User: What are the two sequences?

Reply: The target is translation initiation factor IF-3 from an enterobacterium: MNNLKLSKVRLNNENGKLIGIFSLNEALLKSEELNLDLVEINSNTTPPICKLMNYGKFLYKKKRIIKKKNNKILQIKEIKFRPVTNNNDYIIKTKKIIKFLKNGNKTKITIKFKGRETIHKNLGENILERIKKNICDNLKIAIIESFSKKLENQQLLMILAPKNNSI

The starting binder is a nanobody, numbered sequentially along its chain: QVQLQESGGGLVQAGGSLRLSCAASGNDIEDMIMGWYRQAPGKEREFVAAILGERWLFYADSVKGRFTISRDNAKNTVYLQMNSLKPEDTAVYYCASDIVVYWGQGTQVTVSS

Modelled complex:
């Protein structure tokens, strides 16, 4: 917008209708009167085309459109735990689970056992139950789609589906 | 690694209000999931409210419309504004962080009829 001090702009209203051709100063006064932002939408024309709009609302709508399209592409994300998991690992991985669910992804939670770790089946079950209680029961951001309590292929599995109001 | 200290409990008449505070030290709460839980005598500890990020707020059905959770990251503090209090709200209230990994020591709230 530098060097537009004396130049004209082609000004559109909030609905996209051409109001007229004004100086930059006149267009700024109109934006202030309407409590709207003056936004240049096409700089390749002479005079450049500007629009009166609420720019914060425009960015919010643009962000929502992109997110809505991504929600049609369901990817199953996987997070793996060992039966012996310290607090730091639990926090990091559970925050990732929440982020995947907020983004609309189903999340597969796998407890992987190696060798003699299978004697610690109860520790793996406790991790899954802890996640279920916090994410599904308390926060209610997901539902359980599948929950295997039997050790198969040295794994315990739980699949969470996001709880969305719109698809 | 984070220490949580609740305050603001006390005795209040039914219909009254209290504001609980949870001051955190040892780590910043800005990136944490913070929550409030309560335990009445003879009952299991139950979920009350949680805050994720700036604006994701979660409430138990029994407190919706009456309680409000909020945070002040500059003061490293989480709040629970409790309005229209009922005798069944009587409990020890606990602050918790990071998906219930760290707990405070609790603050007693007693609502008389």
């Amino acid at each position: 917008m530098n060097n537009l001090k004396l130049s004209k702009v082609r000004l559109n209203n909030e609905n996209g209708k051409l109001i007229g051709i004004f100086s930059l100063n006149e267009a700024l006064l109109k934006s202030e009167e309407l409590n709207l932002d003056l936004v240049e939408i096409n700089s390749n024309t002479t005079p450049p085309i500007c629009k009166l709009m609420n720019y914060g609302k425009f960015l919010y709508k643009k962000k929502r459109i992109i997110k809505k399209k991504n929600n049609k592409i369901l990817q199953i994300k996987e997070i793996k735990f060992r039966p012996v998991t310290n607090n730091n690992d639990y926090i990091i991985k559970t925050k990732k689970i929440i982020k995947f669910l907020k983004n609309g992804n189903k999340t597969k939670i796998t407890i992987k056992f190696k060798g003699r770790e299978t004697i610690h089946k109860n520790l793996g079950e406790n991790i899954l139950e802890r996640i279920k209680k916090n994410i599904c029961d308390n926060l209610k951001i997901a539902i359980i789609e599948s929950f295997s309590k039997k050790l198969e292929n040295q794994q315990l599995l739980m699949i969470l589906a996001p709880k969305n109001n719109s698809i | 690694q984070v220490q949580l200290q609740e305050s603001g409990g006390g005795l209040v008449q039914a219909g009254g209000s209290l504001r609980l505070s949870c001051a955190a030290s040892g780590n910043d709460i800005e990136d944490m999931i913070m929550g409030w839980y309560r335990q009445a005598p003879g009952k299991e500890r139950e979920f009350v409210a949680a805050i994720l990020g700036e604006r994701w707020l979660f409430y138990a059905d029994s407190v919706k419309g009456r309680f409000t959770i909020s945070r002040d990251n500059a003061k490293n503090t989480v709040y629970l504004q409790m309005n229209s209090l009922k005798p069944e709200d009587t409990a020890v209230y606990y602050c918790a962080s990071d998906i219930v990994v760290y707990w405070g020591q609790g603050t007693q709230v007693t609502v008389s009829s």

User: Where does it sit?

Reply: Against target helices carrying Asn87, Tyr90, Ile91, Thr94, Lys95, Ile98, Lys102, Arg130, Asn134, Asn138 and Leu139, and a loop bearing Lys140 and Ile141. Every structure and binding verdict here is computed, not measured. Changed residues are always the binder's, and the partners they touch are the target's.

User: Round one is V100W/V101L/Y102V in CDR3. Val100 grazes Arg130 and Asn134, Val101 rests on Asn87, Tyr90 and Ile91, and Tyr102 brushes Ile91.

Reply: This is predicted to bind worse. Trp100 reaches Asn134 and Leu139, but Leu101 keeps only Ile91, Val102 has no lasting contact, and binder Ile99 loses its backbone hydrogen bond to Asn134. The added bulk may displace the loop.

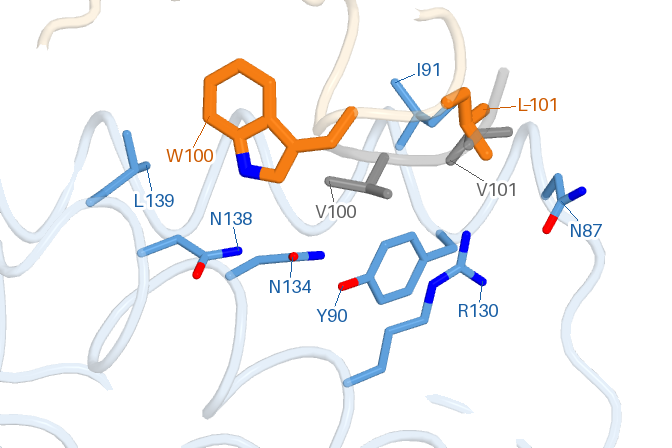
V101L and V100W near target Tyr90, Ile91 and Asn134, with old side chains gray, new ones orange and target residues blue. Here and below, any dashes link polar atoms that lie close in one sampled model; the text counts only contacts that most of the models share.

User: What about V100F/V101Y/Y102T, replacing the same three residues?

Reply: Predicted affinity is far lower, and no reliable pose emerges. Two aromatic rings may overcrowd space that suits valines.

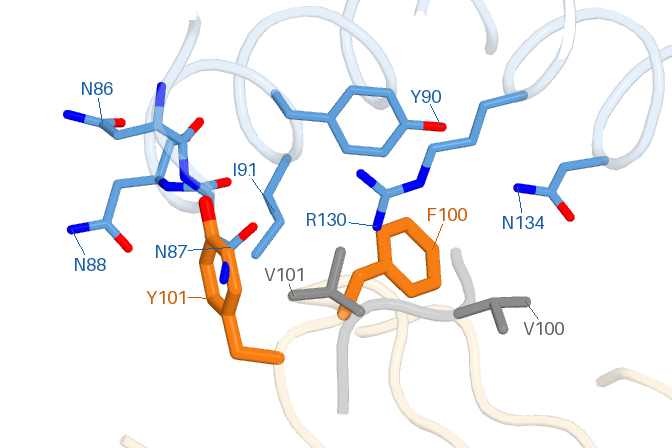
V101Y and V100F overlaid on the earlier pose, near target Tyr90, Ile91 and Asn134.

User: Next is D31K/L52D/W56Y/I99E. Asp31 in CDR1 makes a backbone hydrogen bond to Lys95. In CDR2, Leu52 touches target Ile98 and Trp56 lies against Lys102. Ile99 contacts Thr94 and Asn134.

Reply: It is predicted to bind much worse, with no dependable placement. Lys31 might repel Lys95, or Glu99 might bury a charge, but the four changes cannot be separated.

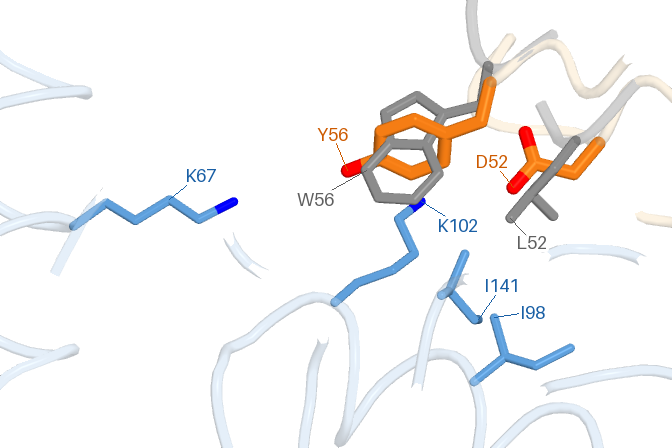
W56Y and L52D overlaid on the earlier pose, near target Ile98 and Lys102.

User: And L52D/I99L, giving up the leucine on target Ile98 and the isoleucine on Thr94 and Asn134?

Reply: Predicted affinity is higher, making this the working design. Asp52 forms a salt bridge with Lys102, as does the binder's unchanged Glu54. Leu99 keeps isoleucine's contacts and backbone hydrogen bond while adding target Ile98. Both charge pairing and hydrophobic fit may contribute, and L52D alone evidently does not explain the previous round.

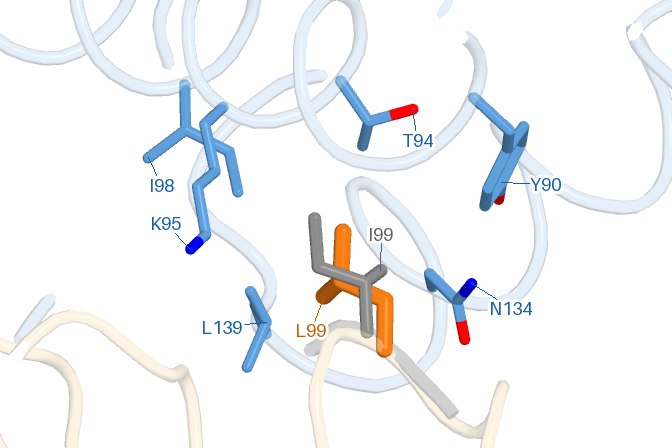
I99L beside target Thr94, Ile98 and Asn134.

User: How does F58L/Y102E fare? Phe58 in CDR2 covers Leu139 and Ile141, while Tyr102 skims Ile91.

Reply: Modelled affinity falls steeply, and the pose becomes uncertain. Leucine may cover that hydrophobic patch less well than a ring, though Glu102 could also be responsible.

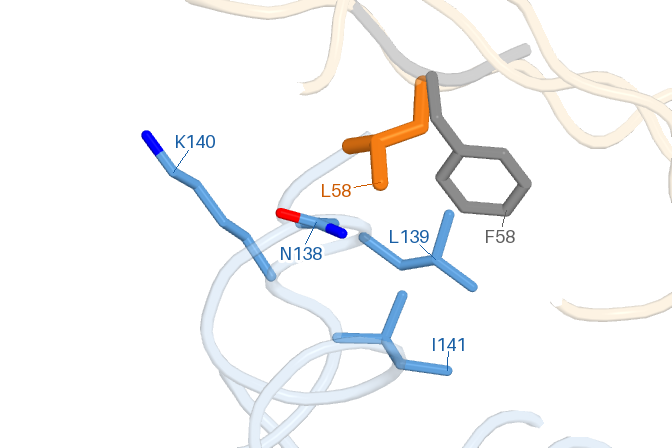
F58L overlaid on the earlier pose, near target Leu139 and Ile141.

User: Consider L99Q/V100H. Leu99 nestles against target Thr94, Ile98 and Asn134, and Val100 grazes Arg130 and Asn134.

Reply: The pair is predicted to bind far worse, without a trustworthy pose. Glutamine's polar amide probably suits leucine's partly greasy site poorly.

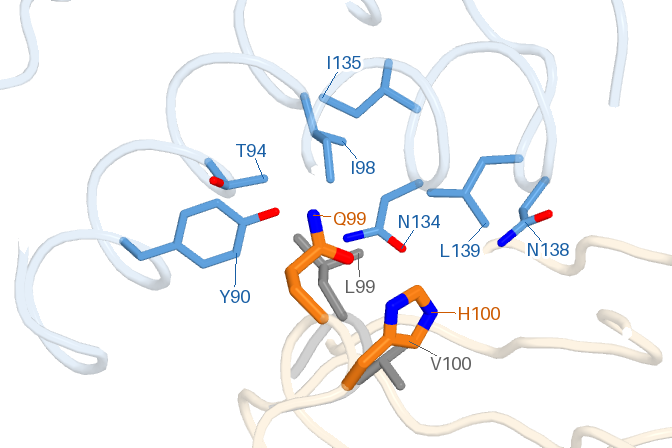
L99Q and V100H overlaid on the earlier pose, near target Thr94, Ile98 and Asn134.

User: What of I33G/L99S? Ile33 in CDR1 lightly touches target Lys95 and Ile98, which Leu99 also meets.

Reply: Predicted affinity drops sharply, leaving no convincing complex. Shrinking both side chains plausibly removes hydrophobic cover from target Ile98.

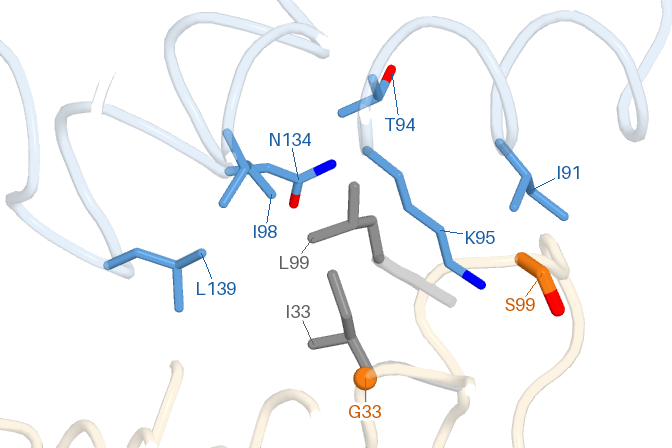
L99S and I33G overlaid on the earlier pose, near target Thr94, Lys95 and Ile98.

User: Then M32E/E54W/F58Y/V101Y. Met32 in CDR1 brushes Lys95, Glu54 pairs with Lys102, Phe58 covers Leu139 and Ile141, and Val101 meets Asn87, Tyr90 and Ile91.

Reply: This one is predicted to bind much worse, and its placement is unreliable. Removing an acid beside Lys102 or crowding position 101 could each be costly.

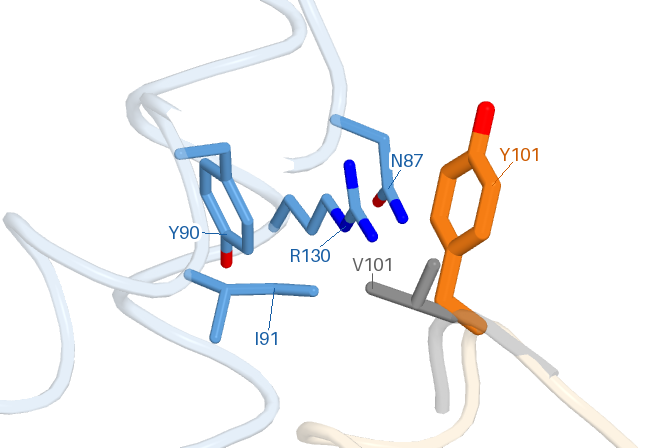
V101Y near target Asn87, Tyr90 and Ile91.

User: And L57N/F58I/D98A/V100L? Leu57 has no stable partner, Phe58 lies on Leu139 and Ile141, and Val100 skims Arg130 and Asn134. Binder Asp98 touches Ile91 and bridges to Lys95.

Reply: Again predicted affinity is far lower, with no settled pose. Losing the ring at 58 and the acid near Lys95 are both plausible causes.

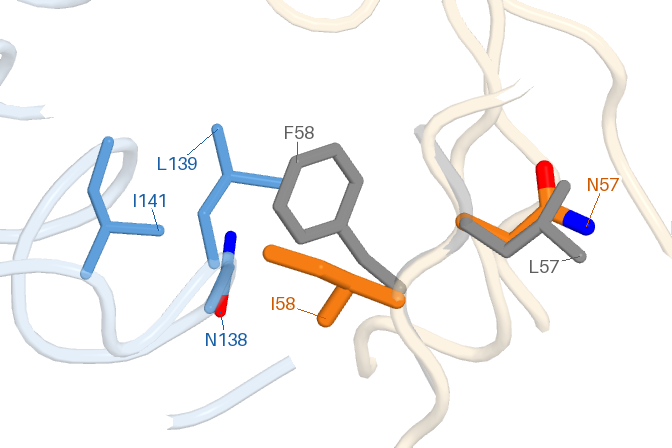
F58I and L57N overlaid on the earlier pose, near target Leu139 and Ile141.

User: Take D31Q/W56L/L57I. Asp31 bonds to Lys95 through the backbone, Trp56 leans on Lys102, and Leu57 has no regular contact.

Reply: It is predicted to bind much worse. Gln31 keeps the hydrogen bond, Leu56 still touches Lys102, and Ile57 remains unpartnered, so the contacts do not explain the drop.

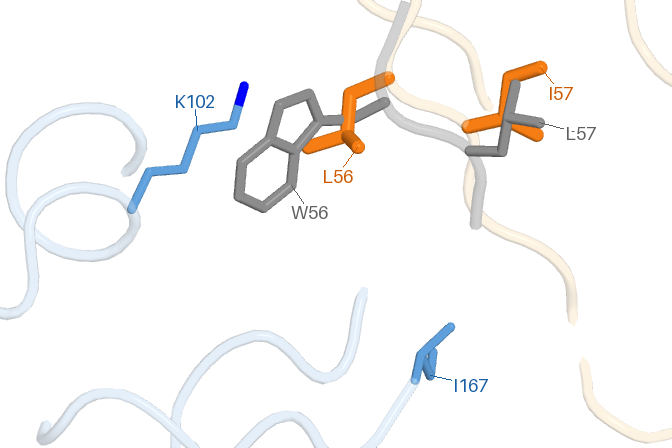
W56L and L57I with target Lys102 and Ile167.

User: What happens with E54D/D98A/L99D? Glu54 pairs with Lys102, Asp98 with Lys95, and Leu99 contacts target Thr94, Ile98 and Asn134.

Reply: Computed affinity is far lower, and the pose cannot be trusted. Asp99 would put charge into a partly hydrophobic site, while Ala98 gives up a salt bridge with nothing to replace it.

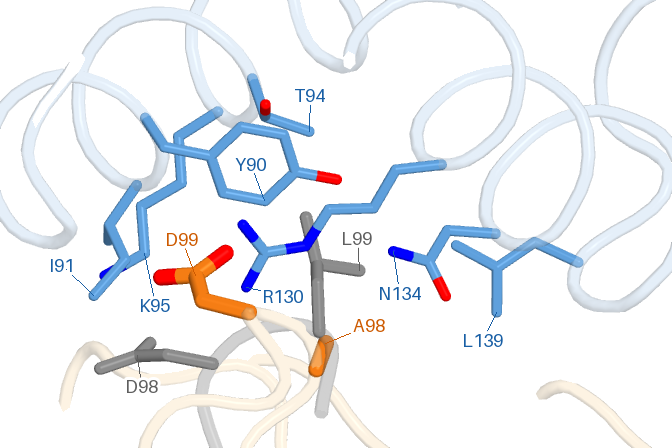
L99D and D98A overlaid on the earlier pose, near target Thr94, Lys95 and Asn134.

User: Now E54D/W56D/F58Y, all in CDR2. Glu54 bridges to Lys102, Trp56 rests against it, and Phe58 covers Leu139 and Ile141.

Reply: This is predicted to bind better and becomes the working design. Asp54 and Asp56 both form salt bridges with Lys102. Tyr58 hydrogen-bonds to it while keeping phenylalanine's contacts. Surrounding the lysine with acids without giving up the ring probably helps, though no change is isolated.

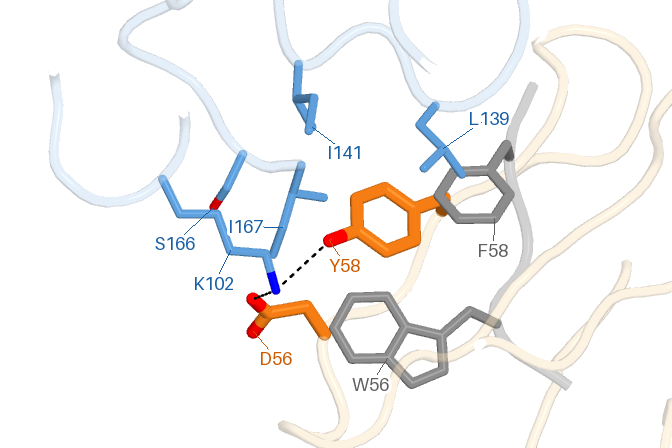
F58Y and W56D beside target Lys102, Leu139 and Ile141.

User: How about E30K/M32D/D98N/V100G? Glu30 in CDR1 has no steady partner, Met32 brushes Lys95, Asp98 touches Ile91 and pairs with Lys95, and Val100 grazes Arg130 and Asn134.

Reply: Predicted affinity rises, so all four are carried forward. Asp32 takes over the Lys95 salt bridge, Asn98 stays on Ile91, Gly100 only skims Arg130, and Lys30 is unpartnered. Binder Leu99 trades Thr94 for Leu139, and Asp56 now also lies against Lys102. CDR1 may offer a better approach to Lys95, or glycine may let CDR3 settle.

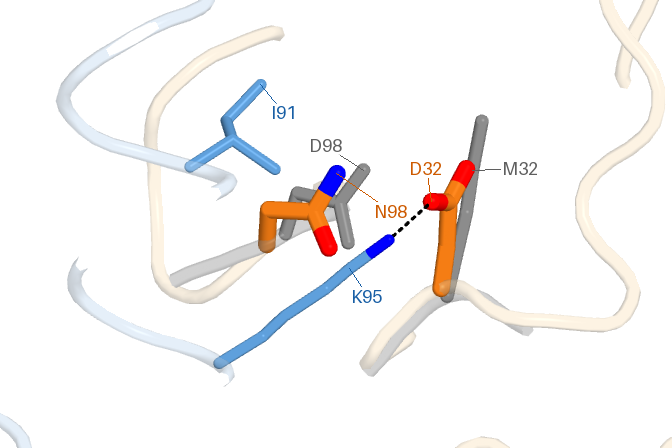
D98N and M32D beside target Ile91 and Lys95.

User: Next, D32E/D52Y/N98Y/L99Q. Asp32 pairs with Lys95 and Asp52 with Lys102. Asn98 touches Ile91, and Leu99 meets Asn134 and Leu139.

Reply: The variant is predicted to bind far worse. Glu32 keeps its bridge, but Tyr52 lies on target Ile98 instead of pairing with Lys102, and Tyr98 merely grazes Asn134. Gln99 loses Leu139 and the backbone hydrogen bond. Elsewhere in the binder, Asp54 loses its bridge, Asp56 its packing on Lys102, and Phe47 its contact with Leu139. Both the charged and hydrophobic anchors seem to loosen.

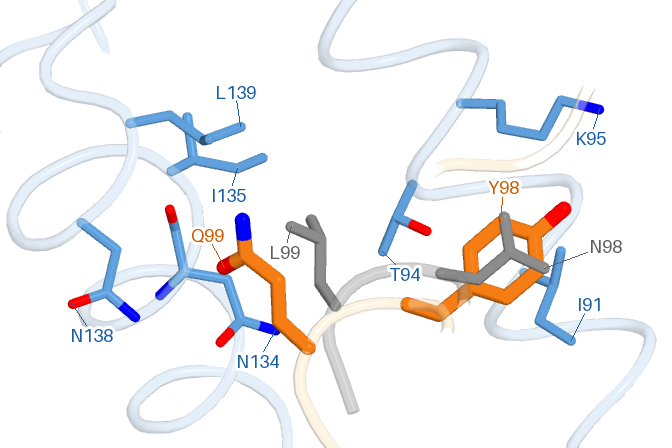
L99Q and N98Y near target Ile91, Asn134 and Leu139.

User: And D32F/Y58F/G100H? Asp32 bridges to Lys95, Tyr58 covers Leu139 and Ile141, and Gly100 skims Arg130.

Reply: Predicted affinity is much lower. Phe32 only brushes Lys95, and Phe58 keeps just Leu139. His100 gains a hydrogen bond to Asn134, but binder Leu99 shifts from Leu139 back to Thr94, and Asp56 packs less on Lys102. Leaving Lys95 without a salt bridge may outweigh the new bond.

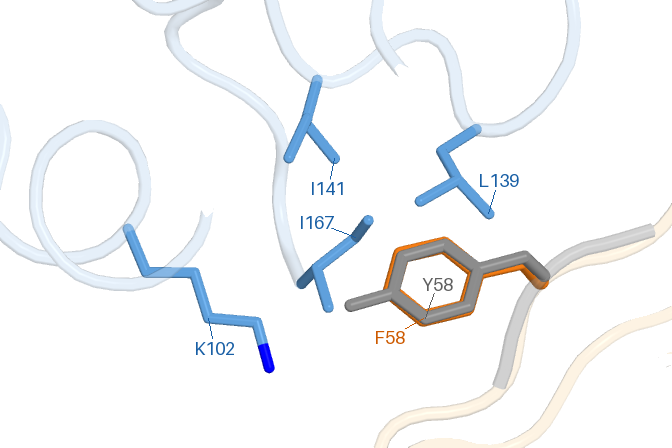
Y58F near target Lys102, Leu139 and Ile141.

User: Which design is best overall?

Reply: The one combining E30K/M32D/L52D/E54D/W56D/F58Y/D98N/I99L/V100G. It is predicted to bind far better than the start, with a confidently modelled interface.

Its sequence is: QVQLQESGGGLVQAGGSLRLSCAASGNDIKDDIMGWYRQAPGKEREFVAAIDGDRDLYYADSVKGRFTISRDNAKNTVYLQMNSLKPEDTAVYYCASNLGVYWGQGTQVTVSS

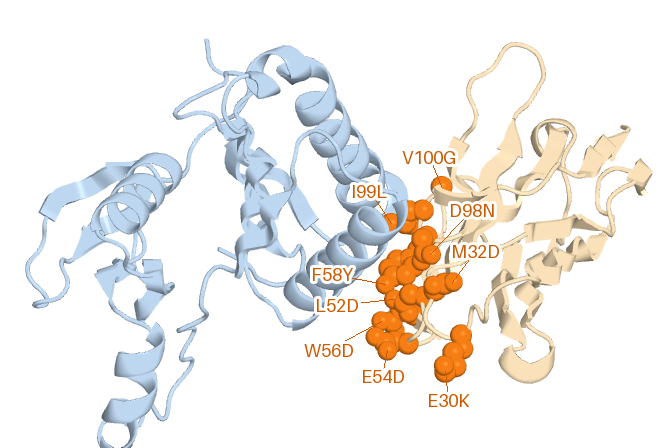
The whole final complex, with the target pale blue, the binder pale orange and side chains that differ from the start as orange spheres.

User: What does this target want from a binder?

Reply: The predictions favor acids facing its two lysines: binder Asp32 at Lys95, backed by Asp31's backbone hydrogen bond, and Asp52, Asp54 and Asp56 around Lys102. They also favor hydrophobic cover for target Leu139, supplied by framework Phe47, a ring at 58 that also reaches Ile141, and Leu99, which bonds to Asn134 through the backbone. Binder Asn98 and the compact Val101 cover target Ile91.

They disfavor polar or charged residues at binder position 99, bulky ones at 100 and 101, losing the ring at 58, and leaving either lysine without an acid. Every change came alongside others, so these preferences remain inferences.